Tuning a minibinder against a Nocardia cytidylyltransferase

The target is 2-C-methyl-D-erythritol 4-phosphate cytidylyltransferase from Nocardia farcinica.

Target sequence: MNDADNDGSVVALVPAAGRGVRLGEKSPKAFVPVGGTPMVRLAVDGLLAAGVVDRIIVMVPAEWVESAVALLPPSEVVRVVVGGAERTDSVRAGLAAAPDAGYFLVHDAARALTPPALIGRIVGELRAGRRAVVPALPVVDTVKSVDAAGVVTGTPDRAALRAVQTPQGFTADLLRAAYAADVPATDDAGLVERLGEPVHTVAGDPLAFKITTPLDLRLAETLLDRRAAL

Starting 89-residue minibinder: RRLRRLAQLLFDDLKDQYDIGEDVLDELADELEDLLDDDDVSTASARFRIGRYTLELELRPRARIITMRVYDEDGDEIDRTALKYRRRR

A model of the two together, with the target as the first chain:
Amino acid sequence: MNDADNDGSVVALVPAAGRGVRLGEKSPKAFVPVGGTPMVRLAVDGLLAAGVVDRIIVMVPAEWVESAVALLPPSEVVRVVVGGAERTDSVRAGLAAAPDAGYFLVHDAARALTPPALIGRIVGELRAGRRAVVPALPVVDTVKSVDAAGVVTGTPDRAALRAVQTPQGFTADLLRAAYAADVPATDDAGLVERLGEPVHTVAGDPLAFKITTPLDLRLAETLLDRRAAL
Amino acid sequence: RRLRRLAQLLFDDLKDQYDIGEDVLDELADELEDLLDDDDVSTASARFRIGRYTLELELRPRARIITMRVYDEDGDEIDRTALKYRRRR
Repeated sequence: MNDADNDGSVVALVPAAGRGVRLGEKSPKAFVPVGGTPMVRLAVDGLLAAGVVDRIIVMVPAEWVESAVALLPPSEVVRVVVGGAERTDSVRAGLAAAPDAGYFLVHDAARALTPPALIGRIVGELRAGRRAVVPALPVVDTVKSVDAAGVVTGTPDRAALRAVQTPQGFTADLLRAAYAADVPATDDAGLVERLGEPVHTVAGDPLAFKITTPLDLRLAETLLDRRAAL
Repeated sequence: RRLRRLAQLLFDDLKDQYDIGEDVLDELADELEDLLDDDDVSTASARFRIGRYTLELELRPRARIITMRVYDEDGDEIDRTALKYRRRR
């Protein structure tokens, strides 16, 4: 007998309710097109293509639910739910929508080109027994700490630093516990760290960059054109 | 039967939050089942009151969208989940 009651399913949560401050405020930034395809559609396509994700829940503003559903692939495993005012409220809505999940992946829609293989590495580590796993890249530039006036106060050792990406993967019980504390953090792994649980890294991928600027958008479009030419 | 399965998927997104019994899904789905792939229908819905909540199953066959909404006792929408389904055949 296996432990399938609460550890079979991998549920990906895609918070997509954030306003596009940098890209305009009339629509969520997750719906900005990359080569004609909304970022959130590309992100969902990648999660589906990984072959290891059993359900995908996309959280959007209430007024965008029908539009988002129309833009996403037709699939019984892709659901759209109402998100909240803040990213953490949206993730909470996703957690509530999947009470029987064994594992969660939390994934930025703006990392639209995330390779399926990276998603597979995260899920592989979770199924092998890790409770919290994030993809990460080495830091290539020197990083400086600064004070409130912008004056350099030190140079951290970059060999001990990593630039984290998404999807970030967790056992469901751990992620629910992390969200029960209602404290701020910059990523979901940060919430888990506050519980004292180890967070492990796997190799990230440069293609999982976050599309936030017009330069990023041009790069993403170029990369999509090369995929189509193959 | 197919609509009942789709409604169950959406209801499972909601069920632990609102303490709503599953028996209403048969009635909601039965009203709309024949419309699931009917391209002549733009929208159809069925509502059912359960305790202090009202559940609404909405079907947009041309768009292939099915939506479930929860309304509170004041008639305000308090939750929604939706999916896009594939046309059979």

The site centres on a valine-rich target strand, V78 to V82, which includes R79. Around it lie a helix bearing V65, E66, V69 and A70, a loop from L72 to E76, and a patch formed by A96, A97 and P99. The binder meets it with its first helix and its sheet.

All structures and binding outcomes here are computer predictions, not measurements. Each trial is compared with the reference, the best design so far. From here on, residues belong to the binder unless marked as the target's.

1. What do D13P, L55I and R80A do? D13, in the first helix, forms a salt bridge with target R79, and L55 has no steady contact. R80, on the fourth strand, reaches target A62, V65 and E66. Prediction: the design ranks far lower. P13 rests against target R79 and A97, while A80 only grazes the target strand. Both old salt bridges go, but others appear, so the cause is unclear.

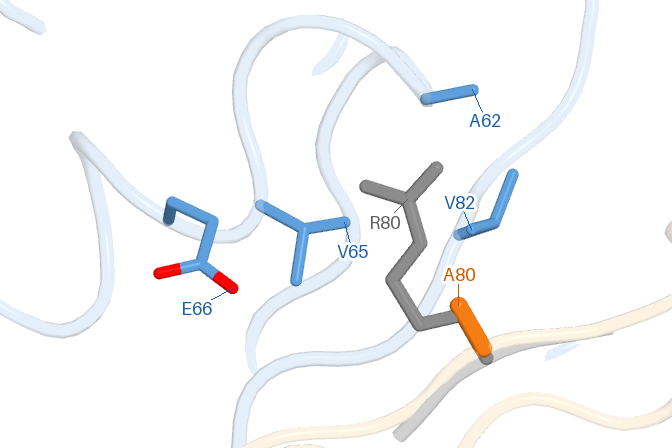
R80A beside target A62, V65, E66 and V82, with the old side chain gray, the new one orange and target residues blue. These views use one predicted model apiece and draw its polar contacts as dashes; some don't hold up in repeat predictions, and the text doesn't count them.

2. How do A82F, L83I and K84W fare on the fourth strand? A82 and K84 make backbone hydrogen bonds with target V80 and S75, and L83 touches target R79. Prediction: far lower, with no reliable placement of the binder. Two bulky rings may crowd a strand that must lie close to the target.

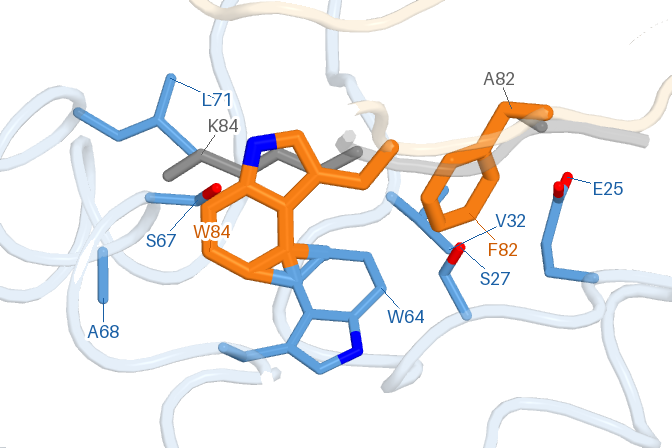
K84W and A82F, with the earlier binder overlaid on the new pose, near target E25, V32 and W64.

3. What about Q8R, L59R and T81V? Q8 and L59 lack steady contacts, while T81 brushes target R79, V80 and V81. Prediction: this probably ranks lower. Binder V81 settles against target R79 and V81, but L9 loses its contacts with target E76 and R79. A charge replacing L59 might disturb the binder's sheet.

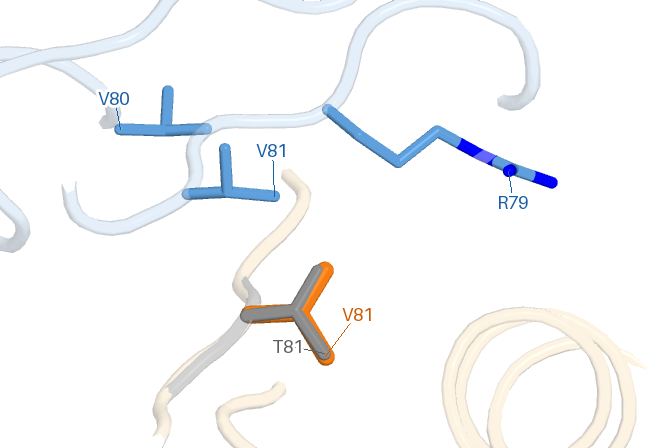
T81V beside target R79, V80 and V81.

4. What happens with L10V, D79N and T81V? L10 skims target R79, D79 has no steady partner, and T81 lightly touches the target strand. Prediction: the design ranks higher and becomes the reference. Binder V81 again meets target R79 and V81, and A82 gains contact with target V69. Exchanging threonine's hydroxyl for a methyl plausibly suits this greasy surface, though the other mutations may contribute.

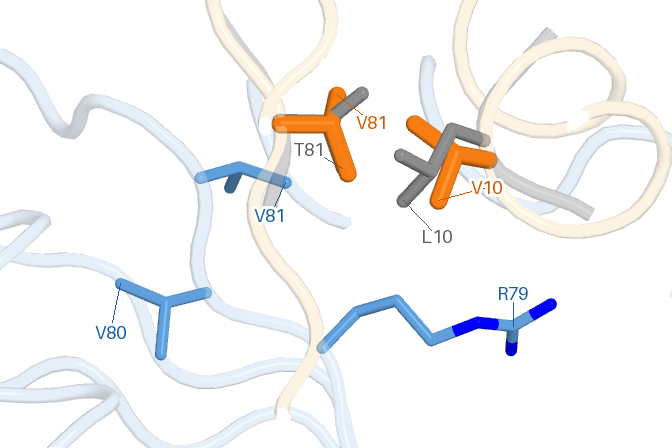
T81V and L10V with target R79, V80 and V81.

5. Where do G21K, D37A and R80A lead? Only R80 has steady contacts, with target A62, V65 and E66. Prediction: slightly higher, and all three carry forward. A80 gives up those contacts for a backbone hydrogen bond with target V82. A small side chain may let the strands pair further along.

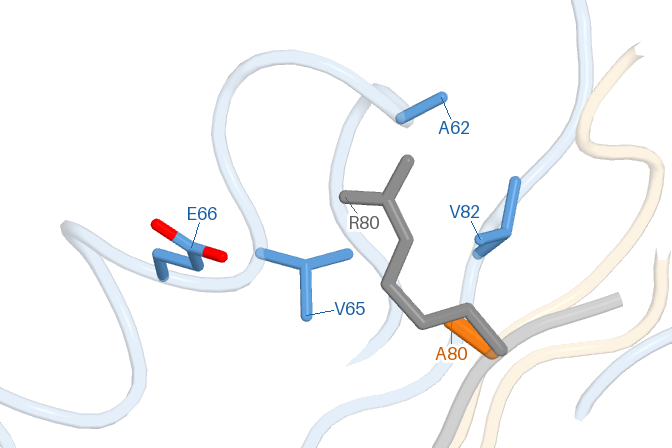
R80A with target A62, V65, E66 and V82.

6. What follows from D13L, V81M and A82Y? D13 now bridges to target R55 and R79. Binder V81 lies against the target strand, and A82 meets target V69 and V80. Prediction: the variant ranks far lower, and its position is uncertain. Tyrosine may not fit alanine's space, although the three effects cannot be separated.

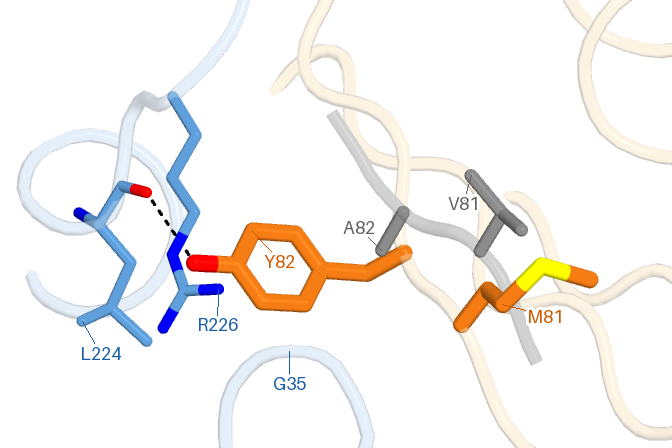
A82Y and V81M, with the earlier binder overlaid on the new pose, near target G35, L224 and R226.

7. How about D13Q, E58L and A82W? D13 pairs with the target arginines, E58 sits near the like-charged target E66, and A82 touches target V69. Prediction: far lower, without a dependable pose. Removing a repulsion should help in principle, but any benefit seems outweighed, perhaps by another large ring at position 82.

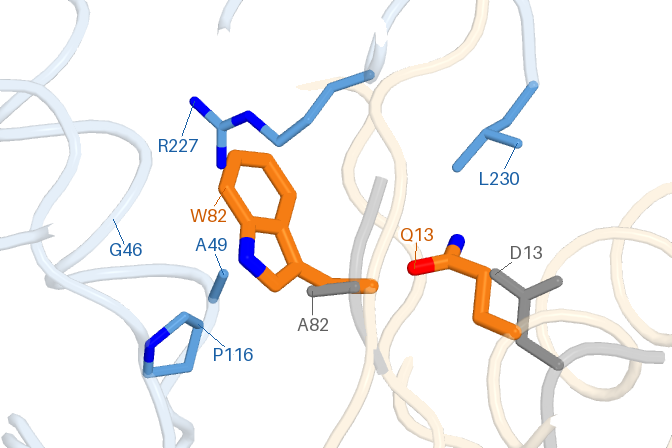
A82W and D13Q, with the earlier binder overlaid on the new pose, near target A49, P116 and R227.

8. What do D13V, Q17L and Y85D bring? D13 engages target R55 and R79, Q17 leans on target A96, and Y85 grazes target P74. Prediction: this set ranks far lower. No trustworthy pose emerges, so contacts cannot tell whether the greasier helix or the new charge is responsible.

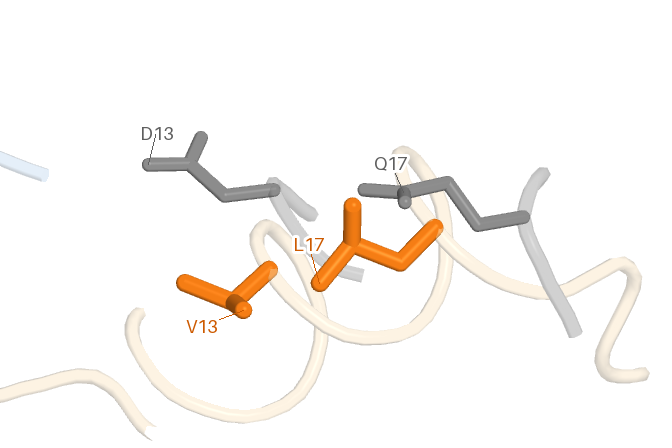
D13V and Q17L, with the earlier binder overlaid on the new pose and no target residue close enough to draw.

9. How do L14F, K21G and A80R compare? L14 and K21 have no steady partners, while A80 bonds to the backbone of target V82. Prediction: they rank lower. R80 recovers target A62, V65 and E66 but drops the backbone bond, and L6 loses target E76. D16 also nears target D100, which may add repulsion.

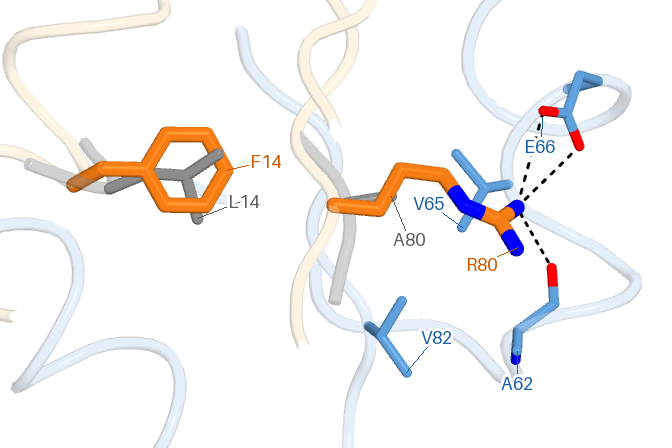
A80R and L14F with target A62, V65, E66 and V82.

10. What comes of D13L, R64I and R86L? D13 pairs with target R55 and R79. R86 rests on target P74, which R64 only brushes. Prediction: the design ranks far lower and finds no convincing pose. Three charged side chains become hydrophobic at once, and none can be singled out.

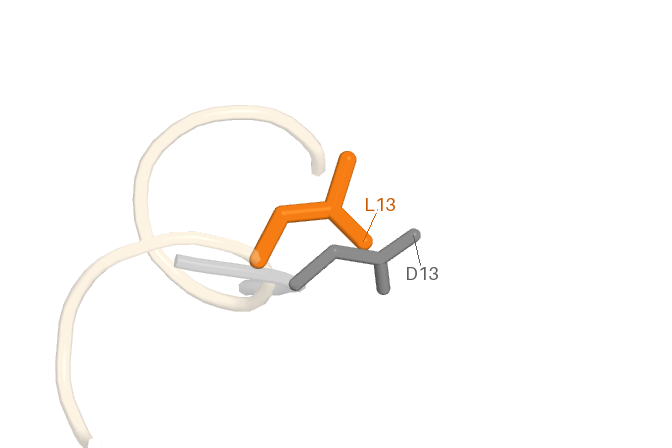
D13L, with the earlier binder overlaid on the new pose and no target residue near enough to show.

11. What about L9A, L55V and A80R? L9 touches target E76 and hydrogen-bonds through its backbone to target R79. L55 has no steady contact, and A80 pairs with target V82. Prediction: far lower. A9 keeps the bond but loses the packing, R80 swaps its backbone bond for its earlier contacts, and R60 loses its salt bridge to target E66. Thinner helix packing may be part of the cost.

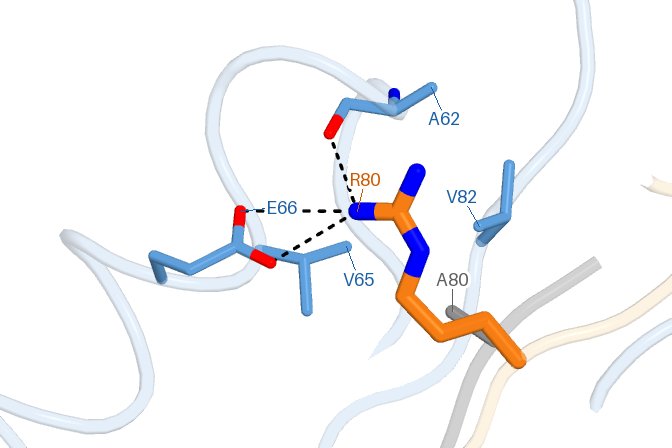
A80R beside target A62, V65, E66 and V82.

12. Where do D13S, A80R and L83F land? D13 bridges to target R55 and R79, A80 bonds to target V82, and L83 touches target R79. Prediction: lower than the reference. S13 hydrogen-bonds to target R79, and F83 still touches it. R80 reaches target A62, V65 and V82, but neither it nor R69 bridges to target E66, which may matter.

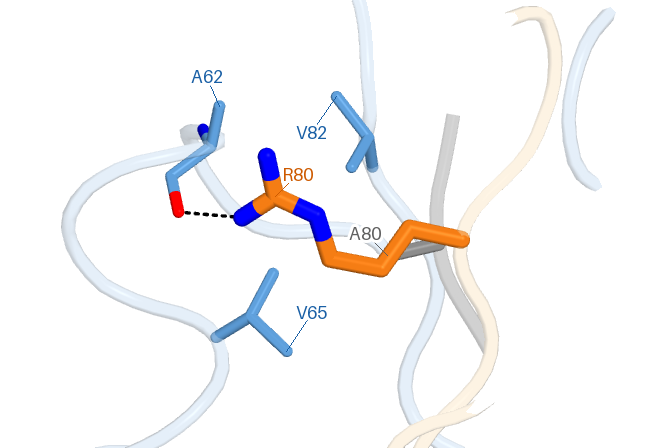
A80R with target A62, V65 and V82.

13. What is the effect of A29L, A80R and V81T? A29 has no steady contact, A80 pairs with target V82, and binder V81 lies on target R79 and V81. Prediction: the result ranks lower. T81 trades its packing for a hydrogen bond to the backbone of target V80. R80 keeps the backbone bond here, so the cost may lie in that packing or in salt bridges lost by D13 and R60.

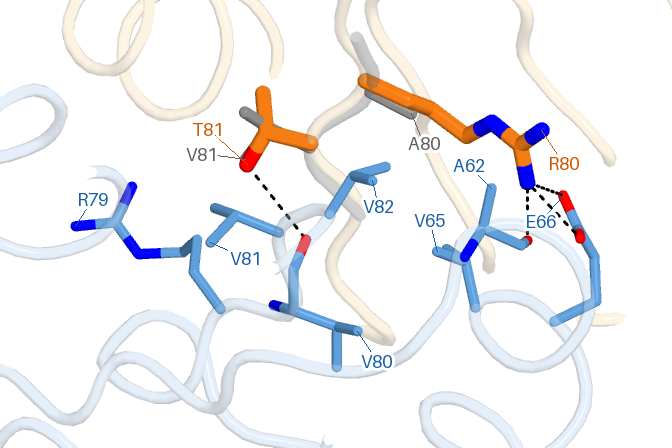
A80R and V81T with target A62, V65, E66 and R79 to V82.

14. How do Q17E, A80R and L83P fare? The old residues contact target A96, V82 and R79, respectively. Prediction: they rank far lower, with no reliable pose. Proline restricts the backbone and lacks an amide hydrogen, so it may distort the pairing strand.

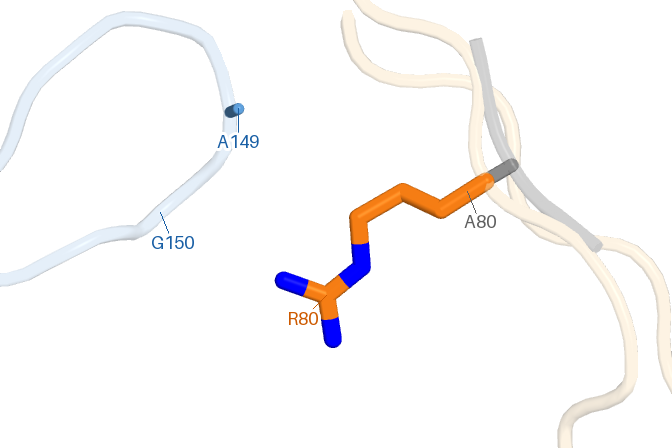
A80R, with the earlier binder overlaid on the new pose, near target A149 and G150.

15. What happens with D13P, R87P and R88E? D13 bridges to target R55 and R79, while the two loop arginines have no steady contacts. Prediction: this ranks higher and becomes the reference. P13 rests on target A97, L83 shifts to target E76, and K84 gains a hydrogen bond to the backbone of target L72. The salt bridges of D13 therefore look dispensable here. The gain could reflect a better seating or the less positive tail.

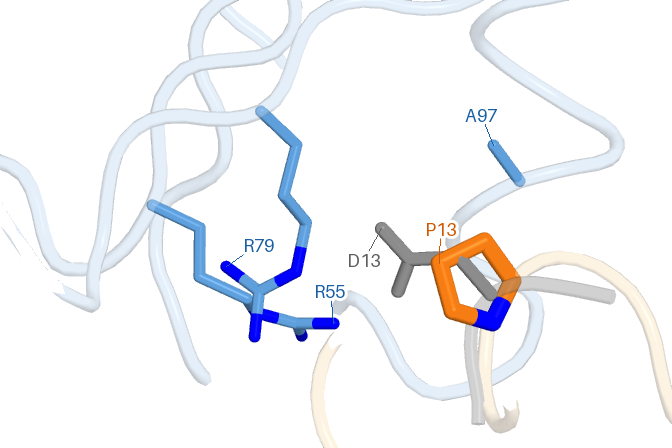
D13P with target R55, R79 and A97.

The best design comes from trial 15 and ranks far higher than the start, with a confidently predicted interface. It carries L10V, D13P, G21K, D37A, D79N, R80A, T81V, R87P and R88E.

Final sequence: RRLRRLAQLVFDPLKDQYDIKEDVLDELADELEDLLADDDVSTASARFRIGRYTLELELRPRARIITMRVYDEDGDEINAVALKYRPER

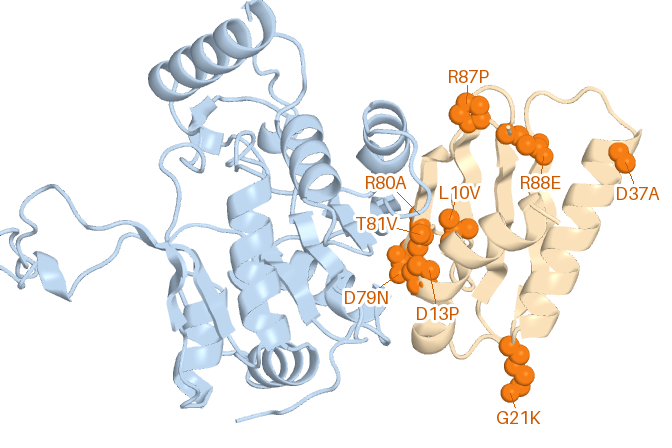
The final complex, with the target pale blue, the binder pale orange and side chains that differ from the start as orange spheres.

The predictions favor a binder strand whose backbone pairs with target V82, V80 and S75 through positions 80, 82 and 84. They prefer alanine at 80 and 82, valine at 81, leucine at 83 and lysine at 84. Nearby, hydrophobic I65 covers target V69 and A70, while R60 and R69 balance target E66. On the helix, R5, L6 and L9 gather around target E76, and P13, D16 and Q17 meet target A97, P99 and A96.

The predictions disfavor designs with aromatics at 82, proline at 83, a replaced L55 or arginine restored at 80, though none of these is tested alone. Context matters too: D13P and R80A appear together in both a far lower design and the best one.